Substitutions in an antibody Fv against a DUF393 domain-containing protein

The target was a DUF393 domain-containing protein from Pseudomonadota: MITVYYDGICSLCSREIAHYKKIAPPNIIRWVDVNKDTSELSNYGINQIDALKYLHVIDQSGQIKIGADAFELIWSLLPRWKFLSIIIRVPIVKYFAKYAYTFFANKRFSKAQHCQILLKSN

The starting Fv, numbered sequentially along each chain, was: VH: QVQLVQSGAEVKKPGASVKVSCKASGYTFTNYVINWVRQAPRQGLEWMGMINIQYGRTRYAQKFKDRVTMTRDTSTSTVYMELSSLRSEDTAVYYCARGLTPPRPDALAYWGQGTLVTVSS VL: DIVMTQTPLSLSVTPGQPASISCRSSESLLGSNGDTYLYWYLHKPGQPPQLLIYLVSNRFSGVPDRFSGSGSGTDFTLKISRVEAEDVGVYYCMQGRKFPRTFGGGTKVEIK

Structure prediction before any mutation:
């Protein structure tokens, strides 16, 4: 079982995660909304700001996967999405996917009202 | 073979600072947090704080927050703990420790050998 | 801060006899994921502390099966079924539920 830490307030993120919840086989993925609970990630020194900016996943061995690596892992467990995990594993593809993810994640974070309110309170 | 090797013992005067190093090996350094725990003579264990290596973020016990700084150097796989404005009650053995696995970073499974810091006038 | 209270302060045990150490927390150590963040360590003279038990009852690698942990909520127990000479030292419980992490005051176990 892996654990996925996601932003439940972000409408784009929520819709994507809702689709994955519907198609995922039972008991392989545990989903945690970081707007409701950050206690597990805080044990890693990962605060709510970090968790809202980037997707975090803890794999079966207890290793943390972030961003593009996190999506690669999720897709590898979803029947119709497994093809994308194979594509993103290609080193050149993964390099550009990580770069693109970081860029868009930062833009999404800078524009999301709930993230900006939290940032100002810290 | 996870290994944490700390810098050697130090003697300091009150008001000075000390910087203890902790060199990690045998695992992927950026995947884990490093905790710092101390033990003063004839006293129990006291958690001082931790550092997330991936992000460089720190969490300090309130008692130390104004005097402690934890940093890391990923190129040398080394964590540093600096304690300033030293007092005689800071005389202790200082340990760095790594968690068991990422889901259990607070299960302090691997410890450095300890660094004795003596504060005396 | 979560206060961790250990009893007894010390134990003097005949080799081969059982020992039991109690740890009580001022707040529940149960996390939202169902895990209970209670840990046991042994600090032998001249050595760094070593992890014995994690998450209440799980033995760390290399820890003999004579060590067992139990408890829930706020009350926890470490048991040693047959104390050996190598078990001498100070035992600490620790909570990982909230920051700062806090240890119990320690229980010194010695052979009489």
């Amino acid at each position: 079982m892996i654990t996925v830490y996601y932003d439940g307030i972000c409408s784009l993120c929520s819709r994507e995660i809702a689709h994955y919840k519907k198609i995922a086989p039972p008991n392989i993925i545990r989903w945690v909304d970081v707007n409701k609970d950050t206690s597990e990630l805080s044990n890693y020194g990962i605060n709510q700001i970090d968790a809202l900016k980037y997707l975090h996943v803890i794999d079966q061995s207890g290793q943390i996967k972030i961003g593009a690596d996190a999506f690669e892992l999720i897709w590898s467990l979803l029947p119709r999405w497994k093809f994308l995990s194979i594509i993103i594993r290609v080193p050149i593809v993964k390099y550009f996917a990580k770069y693109a993810y970081t860029f868009f994640a930062n833009k999404r974070f800078s524009k999301a009202q709930h993230c900006q309110i939290l940032l100002k309170s810290n | 073979q996870v290994q944490l090797v700390q810098s050697g013992a130090e003697v300091k005067k009150p008001g000075a600072s000390v910087k203890v190093s902790c060199k990690a090996s045998g695992y992927t350094f950026t995947n884990y947090v490093i905790n710092w725990v101390r033990q003063a003579p004839r006293q129990g264990l006291e958690w001082m704080g931790m550092i997330n290596i991936q992000y460089g973020r720190t969490r300090y016990a309130q008692k130390f927050k104004d005097r402690v700084t934890m940093t890391r150097d990923t190129s040398t796989s080394t964590v540093y703990m600096e304690l300033s404005s030293l007092r005689s009650e800071d005389t202790a053995v200082y340990y760095c420790a790594r968690g068991l696995t990422p889901p259990r970073p607070d299960a302090l499974a691997y410890w450095g050998q300890g660094t004795l810091v003596t504060v005396s006038s | 801060d979560i206060v961790m209270t250990q009893t007894p302060l010390s134990l003097s045990v005949t080799p081969g006899q059982p020992a039991s150490i109690s740890c009580r927390s001022s707040e529940s150590l149960l996390g939202s994921n169902g895990d209970t963040y209670l840990y046991w360590y042994l600090h032998k003279p001249g050595q760094p502390p070593q992890l014995l038990i994690y998450l209440v009852s799980n033995r760390f690698s290399g820890v003999p099966d004579r060590f067992s942990g139990s408890g829930s909520g706020t009350d926890f127990t470490l048991k040693i079924s047959r104390v050996e000479a190598e078990d001498v030292g100070v035992y600490y419980c620790m909570q990982g539920r909230k920051f700062p992490r806090t240890f119990g005051g320690g229980t010194k176990v010695e052979i009489k």

Every structure and outcome here reflects a computer prediction of the interface, and none was measured in a laboratory.

The first mutant, heavy-chain Asn52→Val, was predicted to impair binding. In CDR-H2, the asparagine had hydrogen-bonded to the backbone of target Tyr44 and rested against Tyr44 and Gly45. Valine's side chain cannot form that bond, which may explain the result, although the mutant could not be placed reliably on the target.

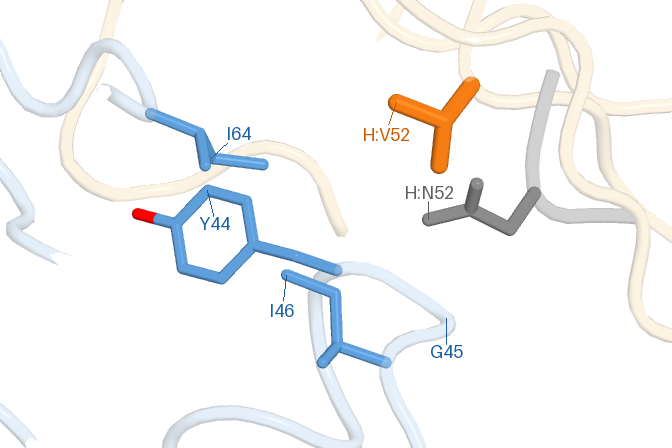
Heavy-chain Asn52→Val, with the old side chain gray, the new one orange, and target Tyr44, Gly45, Ile46 and Ile64 blue. Dashes in these pictures mark polar contacts in a single prediction; the text counts only contacts that most of the models share.

Heavy-chain Arg57→Thr and Pro103→His, combined with light-chain Ser32→His and Asn33→His, were inferior by the score. Heavy-chain Arg57 had formed a salt bridge with target Asp50, and light-chain Ser32 a hydrogen bond with target Asp37. Threonine lacks the charge for such a bridge, but no dependable complex emerged and no single substitution could be blamed. The starting design remained the incumbent, the best so far.

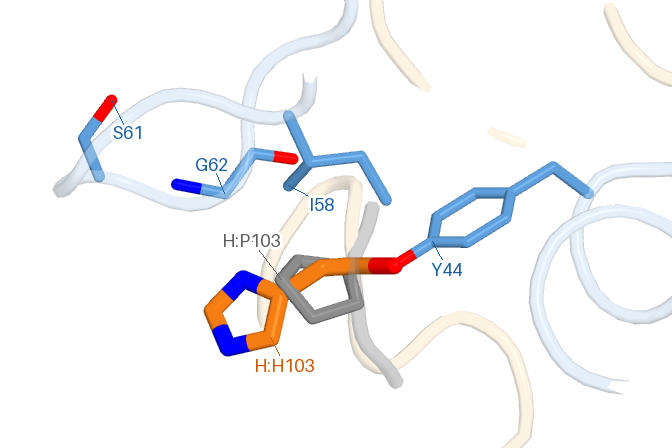
Heavy-chain Pro103→His near target Tyr44, Ile58, Ser61 and Gly62.

Light-chain Phe99→Leu was predicted to boost binding greatly and was carried forward. Both side chains lay against target Ser42 from CDR-L3. Elsewhere, heavy-chain Met50 gained contact with target Tyr44 and Gly45, while heavy-chain Tyr55 reached target Ile64 and lost its hydrogen bond to His56. The smaller leucine may have let the Fv settle differently, since its own contact did not explain the gain.

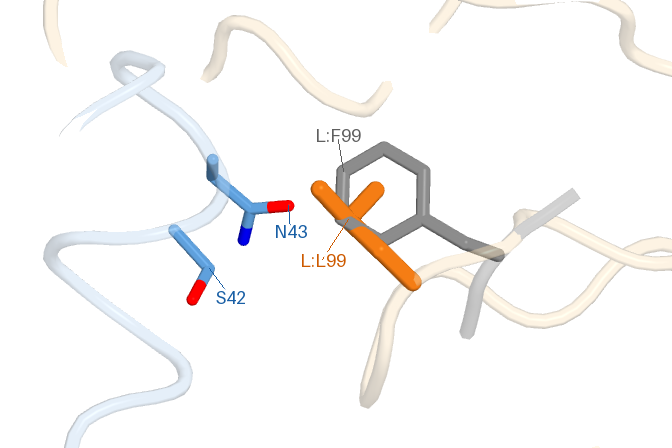
Light-chain Phe99→Leu beside target Ser42 and Asn43.

Light-chain Gly96→Ser left predicted binding about the same and was not kept. Glycine had only grazed target Asn43, whereas serine hydrogen-bonded to it through its own backbone. CDR-L1 also gained hydrogen bonds, but heavy-chain Met50 and Pro103 lost interactions with target Tyr44, so the changes may have canceled out.

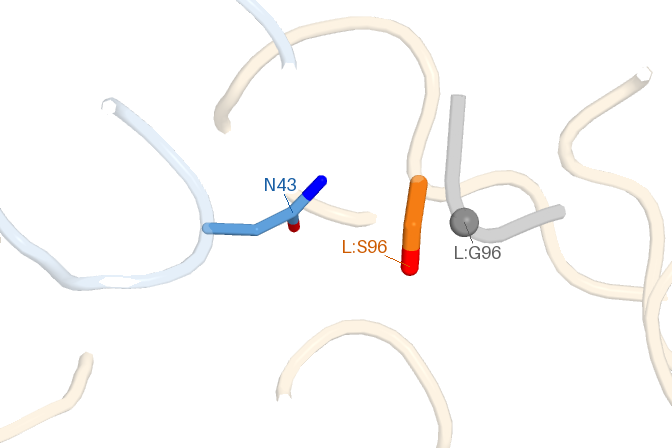
Light-chain Gly96→Ser beside target Asn43.

A mutant with heavy-chain Val33→Thr and Asn52→Ile plus light-chain Leu99→Trp and Arg101→Gly was computed to be strongly unfavorable. Both heavy-chain positions left target Tyr44 for Ile64, giving up the hydrogen bond from position 52. In the light chain, tryptophan contacted target Ser42 and Gly45, but glycine lost the arginine's hydrogen bond to target Asn43. CDR-H3 also lost its backbone bonds to target Tyr44, suggesting that the group disrupted the hold on this helical patch.

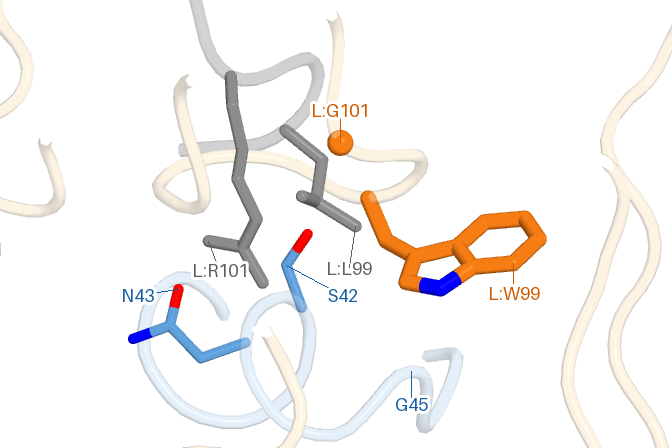
Light-chain Leu99→Trp and Arg101→Gly with target Ser42, Asn43 and Gly45.

Heavy-chain Arg57→Gly and Pro102→Ala, together with light-chain Ser32→Arg and Asn33→Asp, were predicted to diminish binding. The glycine gave up the salt bridge to target Asp50, and the alanine lacked proline's backbone hydrogen bond to target Tyr44. Light-chain Arg32 merely leaned on target Asp37, where serine had hydrogen-bonded to Asp37 and Glu40, while light-chain position 33 stayed peripheral. The combined loss of polar contacts was a plausible cause.

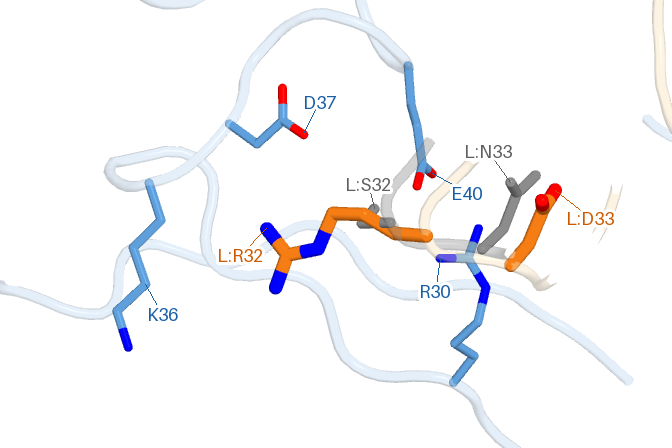
Light-chain Ser32→Arg and Asn33→Asp with target Arg30, Lys36, Asp37 and Glu40.

By the score, heavy-chain Asp106→Leu was far inferior to the incumbent. The aspartate had sat against target Asn43, and the mutant yielded no trustworthy binding geometry. A hydrophobic side chain may suit that polar neighbor poorly, or the aspartate may have supported the shape of CDR-H3.

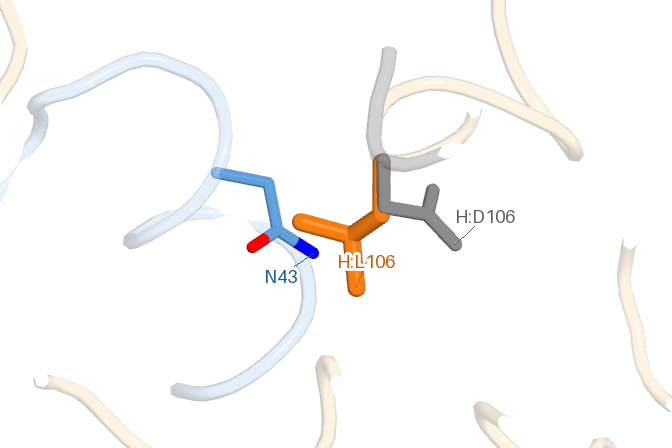
Heavy-chain Asp106→Leu next to target Asn43.

Heavy-chain Pro103→Arg was predicted to improve binding, and this mutant became the incumbent. Arginine kept the backbone hydrogen bond to target Tyr44 and the contacts with Ser61 and Gly62, and its long side chain added a hydrogen bond to the backbone of target Asp59. Heavy-chain Pro102 lost its own bond to target Tyr44. The benefit could have come from the added reach or from releasing proline's constraint on the loop.

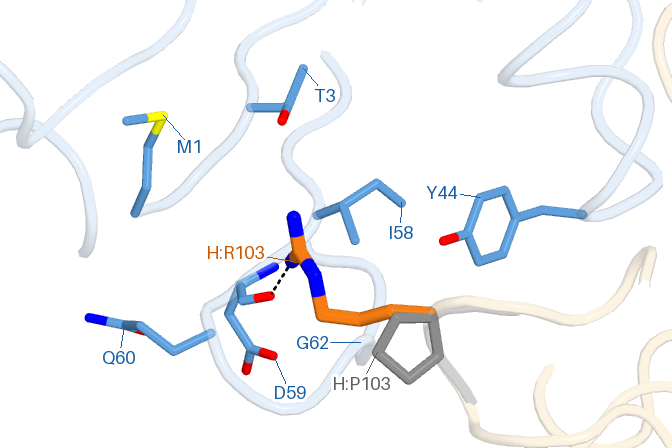
Heavy-chain Pro103→Arg among target residues including Tyr44, Asp59 and Gly62.

Heavy-chain Asn31→Asp, Tyr55→Leu and Arg57→Tyr, with light-chain Gly96→Ser, were computed to be favorable, and all were carried forward. Heavy-chain Leu55 touched target Ile46 as well as Ile64 and Ile66, while heavy-chain Tyr57 traded the salt bridge with target Asp50 for packing against Gly45 and Ile46. The other two positions kept their hydrogen bonds to target Gln63 and Asn43. Fuller coverage of the nonpolar isoleucines may have helped, though the gain belonged to the group.

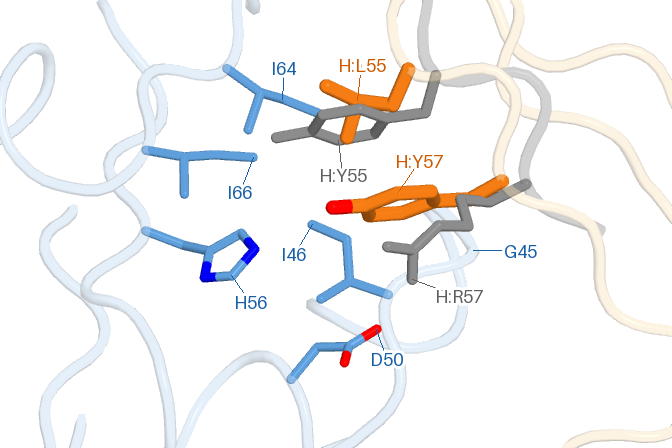
Heavy-chain Tyr55→Leu and Arg57→Tyr with target Gly45, Ile46, Asp50, His56, Ile64 and Ile66.

The reversion heavy-chain Asp31→Asn was about level with the incumbent by the score, so aspartate stayed. Either side chain hydrogen-bonded to target Gln63, which suggested that this contact did not need a negative charge.

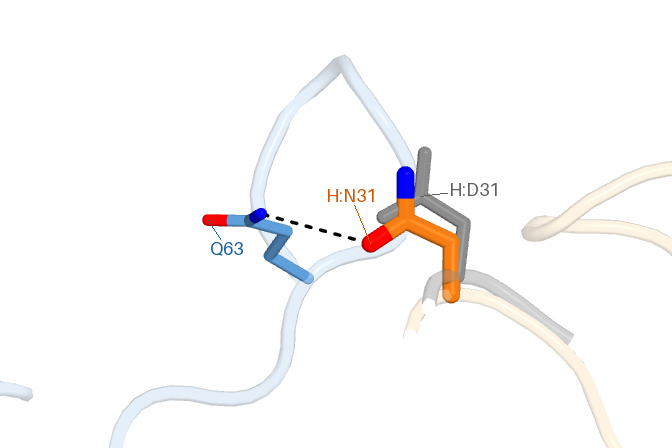
Heavy-chain Asp31→Asn beside target Gln63.

Combining heavy-chain Asp31→Asn, Leu55→Tyr and Tyr57→Lys with light-chain Lys98→Gln made little difference to predicted binding, and the incumbent stood. Heavy-chain Tyr55 still covered the target isoleucines and added a hydrogen bond to target His56. Heavy-chain Lys57 exchanged the tyrosine's packing for a salt bridge with target Asp50. The bond to target Gln63 persisted, and light-chain position 98 had no lasting contact either way. CDR-H2 apparently had two comparable ways to meet this surface.

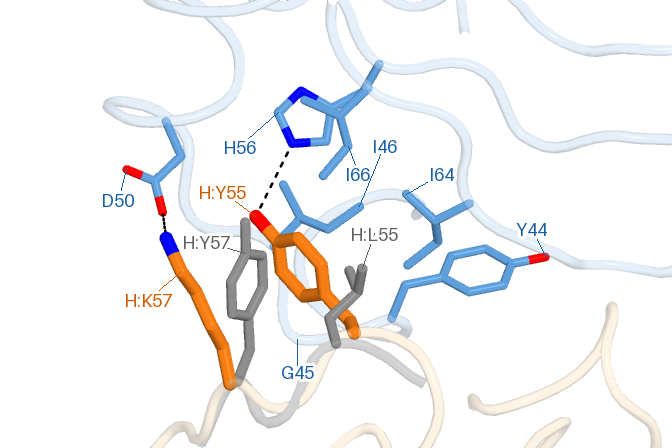
Heavy-chain Leu55→Tyr and Tyr57→Lys near target Ile46, Asp50, His56, Ile64 and Ile66.

Light-chain Ser96→Arg was computed to be unfavorable. Serine's backbone hydrogen bond to target Asn43 gave way to a side-chain bond and packing against the same residue, and heavy-chain Met50 and Asn52 gained contact with target Tyr44. These contacts did not explain the decline, though fitting a large charged group where glycine and serine had sufficed may have been costly.

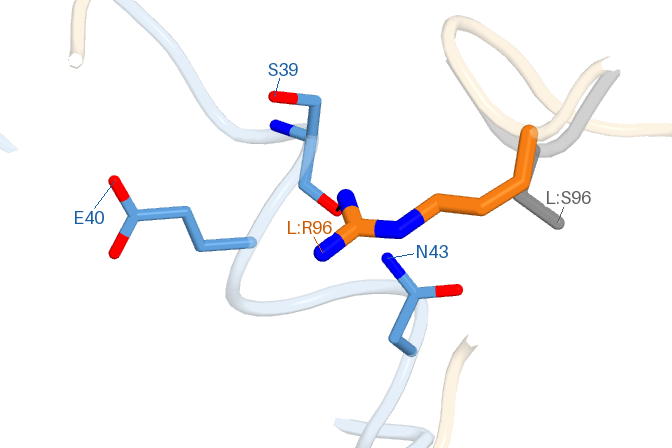
Light-chain Ser96→Arg with target Ser39, Glu40 and Asn43.

With heavy-chain Val33→Ala, predicted binding was essentially unchanged, and valine was retained. The shorter alanine no longer reached target Tyr44, but heavy-chain Met50 shifted its contact from target Asn43 to Tyr44 and perhaps compensated.

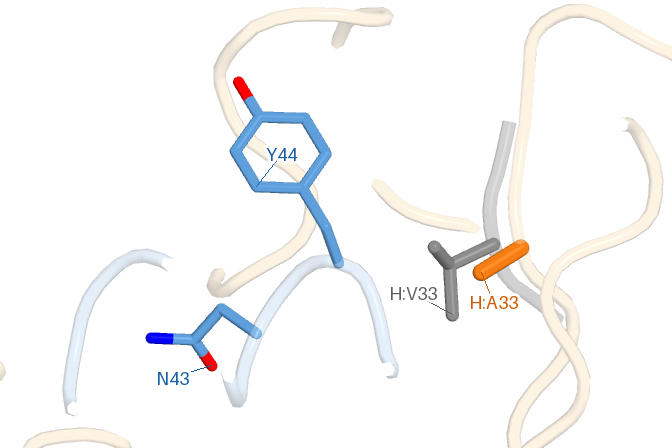
Heavy-chain Val33→Ala near target Asn43 and Tyr44.

Heavy-chain Arg103→Ser was computed to be roughly neutral and was not adopted. Serine kept the backbone hydrogen bond to target Tyr44 while losing the interactions with target Asp59 and Gly62. Arginine's reach therefore seemed dispensable in this setting, and its earlier benefit may have owed more to the removal of proline.

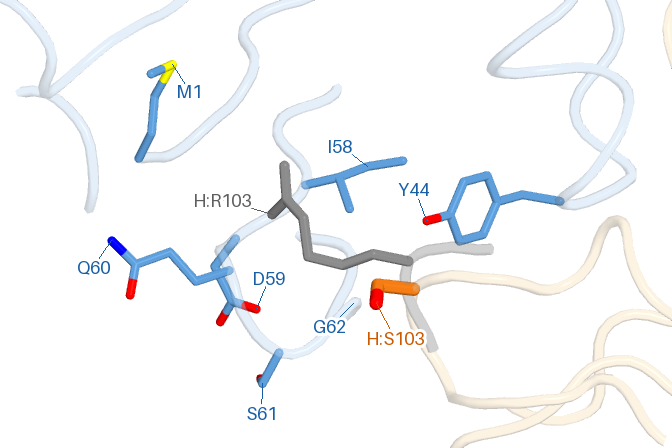
Heavy-chain Arg103→Ser among target residues including Tyr44, Asp59 and Gly62.

Heavy-chain Arg59→Ser neither improved nor impaired predicted binding appreciably, leaving the incumbent in place. Arginine had lain along target Gly45 and Asn47 and hydrogen-bonded to the backbone of Ile46, whereas serine only brushed Gly45. A new bond from light-chain Arg101 to the backbone of target Asn43 may have offset the loss.

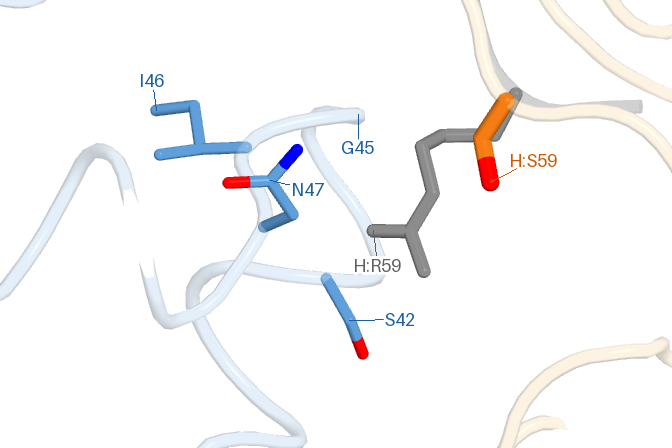
Heavy-chain Arg59→Ser with target Ser42, Gly45, Ile46 and Asn47.

The light-chain Arg97→Gly mutant was comparable by the score and was set aside. The salt bridge to target Asp37 disappeared, and glycine made only glancing contact with target Ser39. Charged groups give up favorable interactions with water when they pair, so this bridge may have offered little net benefit.

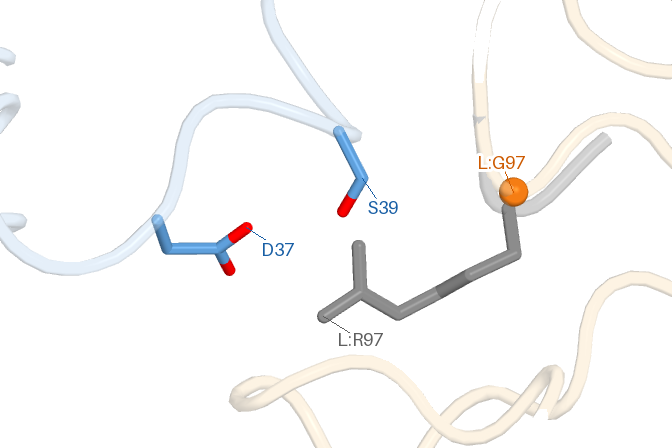
Light-chain Arg97→Gly near target Asp37 and Ser39.

Heavy-chain Met50→Leu and Tyr57→Asn, alongside light-chain Leu99→Thr and Arg101→Leu, were predicted to bind about as well as the incumbent, which was retained. Heavy-chain Leu50 and light-chain Thr99 preserved contact with target Asn43 and Ser42, respectively. Heavy-chain Asn57 kept target Gly45 but lost Ile46, and light-chain Leu101 could not replace the hydrogen bond to target Asn43. The contacts did not show why these losses were tolerated.

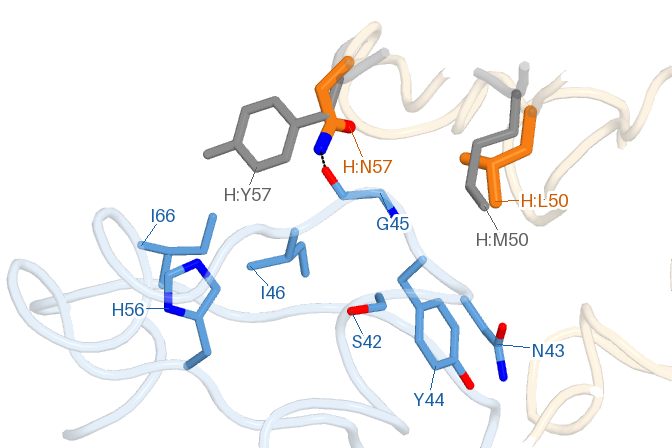
Heavy-chain Met50→Leu and Tyr57→Asn near target Asn43, Tyr44, Gly45 and Ile46.

The best design overall carried heavy-chain Asn31→Asp, Tyr55→Leu, Arg57→Tyr and Pro103→Arg with light-chain Gly96→Ser and Phe99→Leu. It was far superior to the start by the score, and its interface was predicted with confidence. Its sequence was: VH: QVQLVQSGAEVKKPGASVKVSCKASGYTFTDYVINWVRQAPRQGLEWMGMINIQLGYTRYAQKFKDRVTMTRDTSTSTVYMELSSLRSEDTAVYYCARGLTPRRPDALAYWGQGTLVTVSS VL: DIVMTQTPLSLSVTPGQPASISCRSSESLLGSNGDTYLYWYLHKPGQPPQLLIYLVSNRFSGVPDRFSGSGSGTDFTLKISRVEAEDVGVYYCMQSRKLPRTFGGGTKVEIK

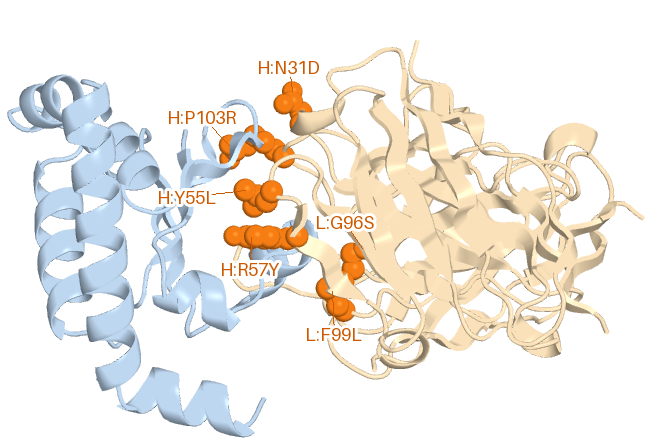
The final complex, with the target pale blue, the binder pale orange and side chains that differ from the start as orange spheres.

The predictions favored a binder that surrounded target Ser42, Asn43 and Tyr44. Heavy-chain Asn52 and the CDR-H3 backbone supplied hydrogen bonds to target Tyr44, while heavy-chain Asp106 and a small residue at light-chain 96 met target Asn43. Against target Ser42, light-chain 99 fared much better as leucine than as phenylalanine. At heavy-chain 103, arginine was preferred to proline, and serine later served about as well as arginine.

Beside that center, the predictions favored covering target Ile46, Ile64 and Ile66, with heavy-chain 55 and 57 as either leucine and tyrosine or tyrosine and lysine. Aspartate or asparagine at heavy-chain 31 suited target Gln63, and heavy-chain 33 and 59 and light-chain 97 each tolerated a smaller residue. The changes to avoid were aliphatic replacements for heavy-chain Asn52 or Asp106, arginine at light-chain 96, and probably large aromatic rings at light-chain 99.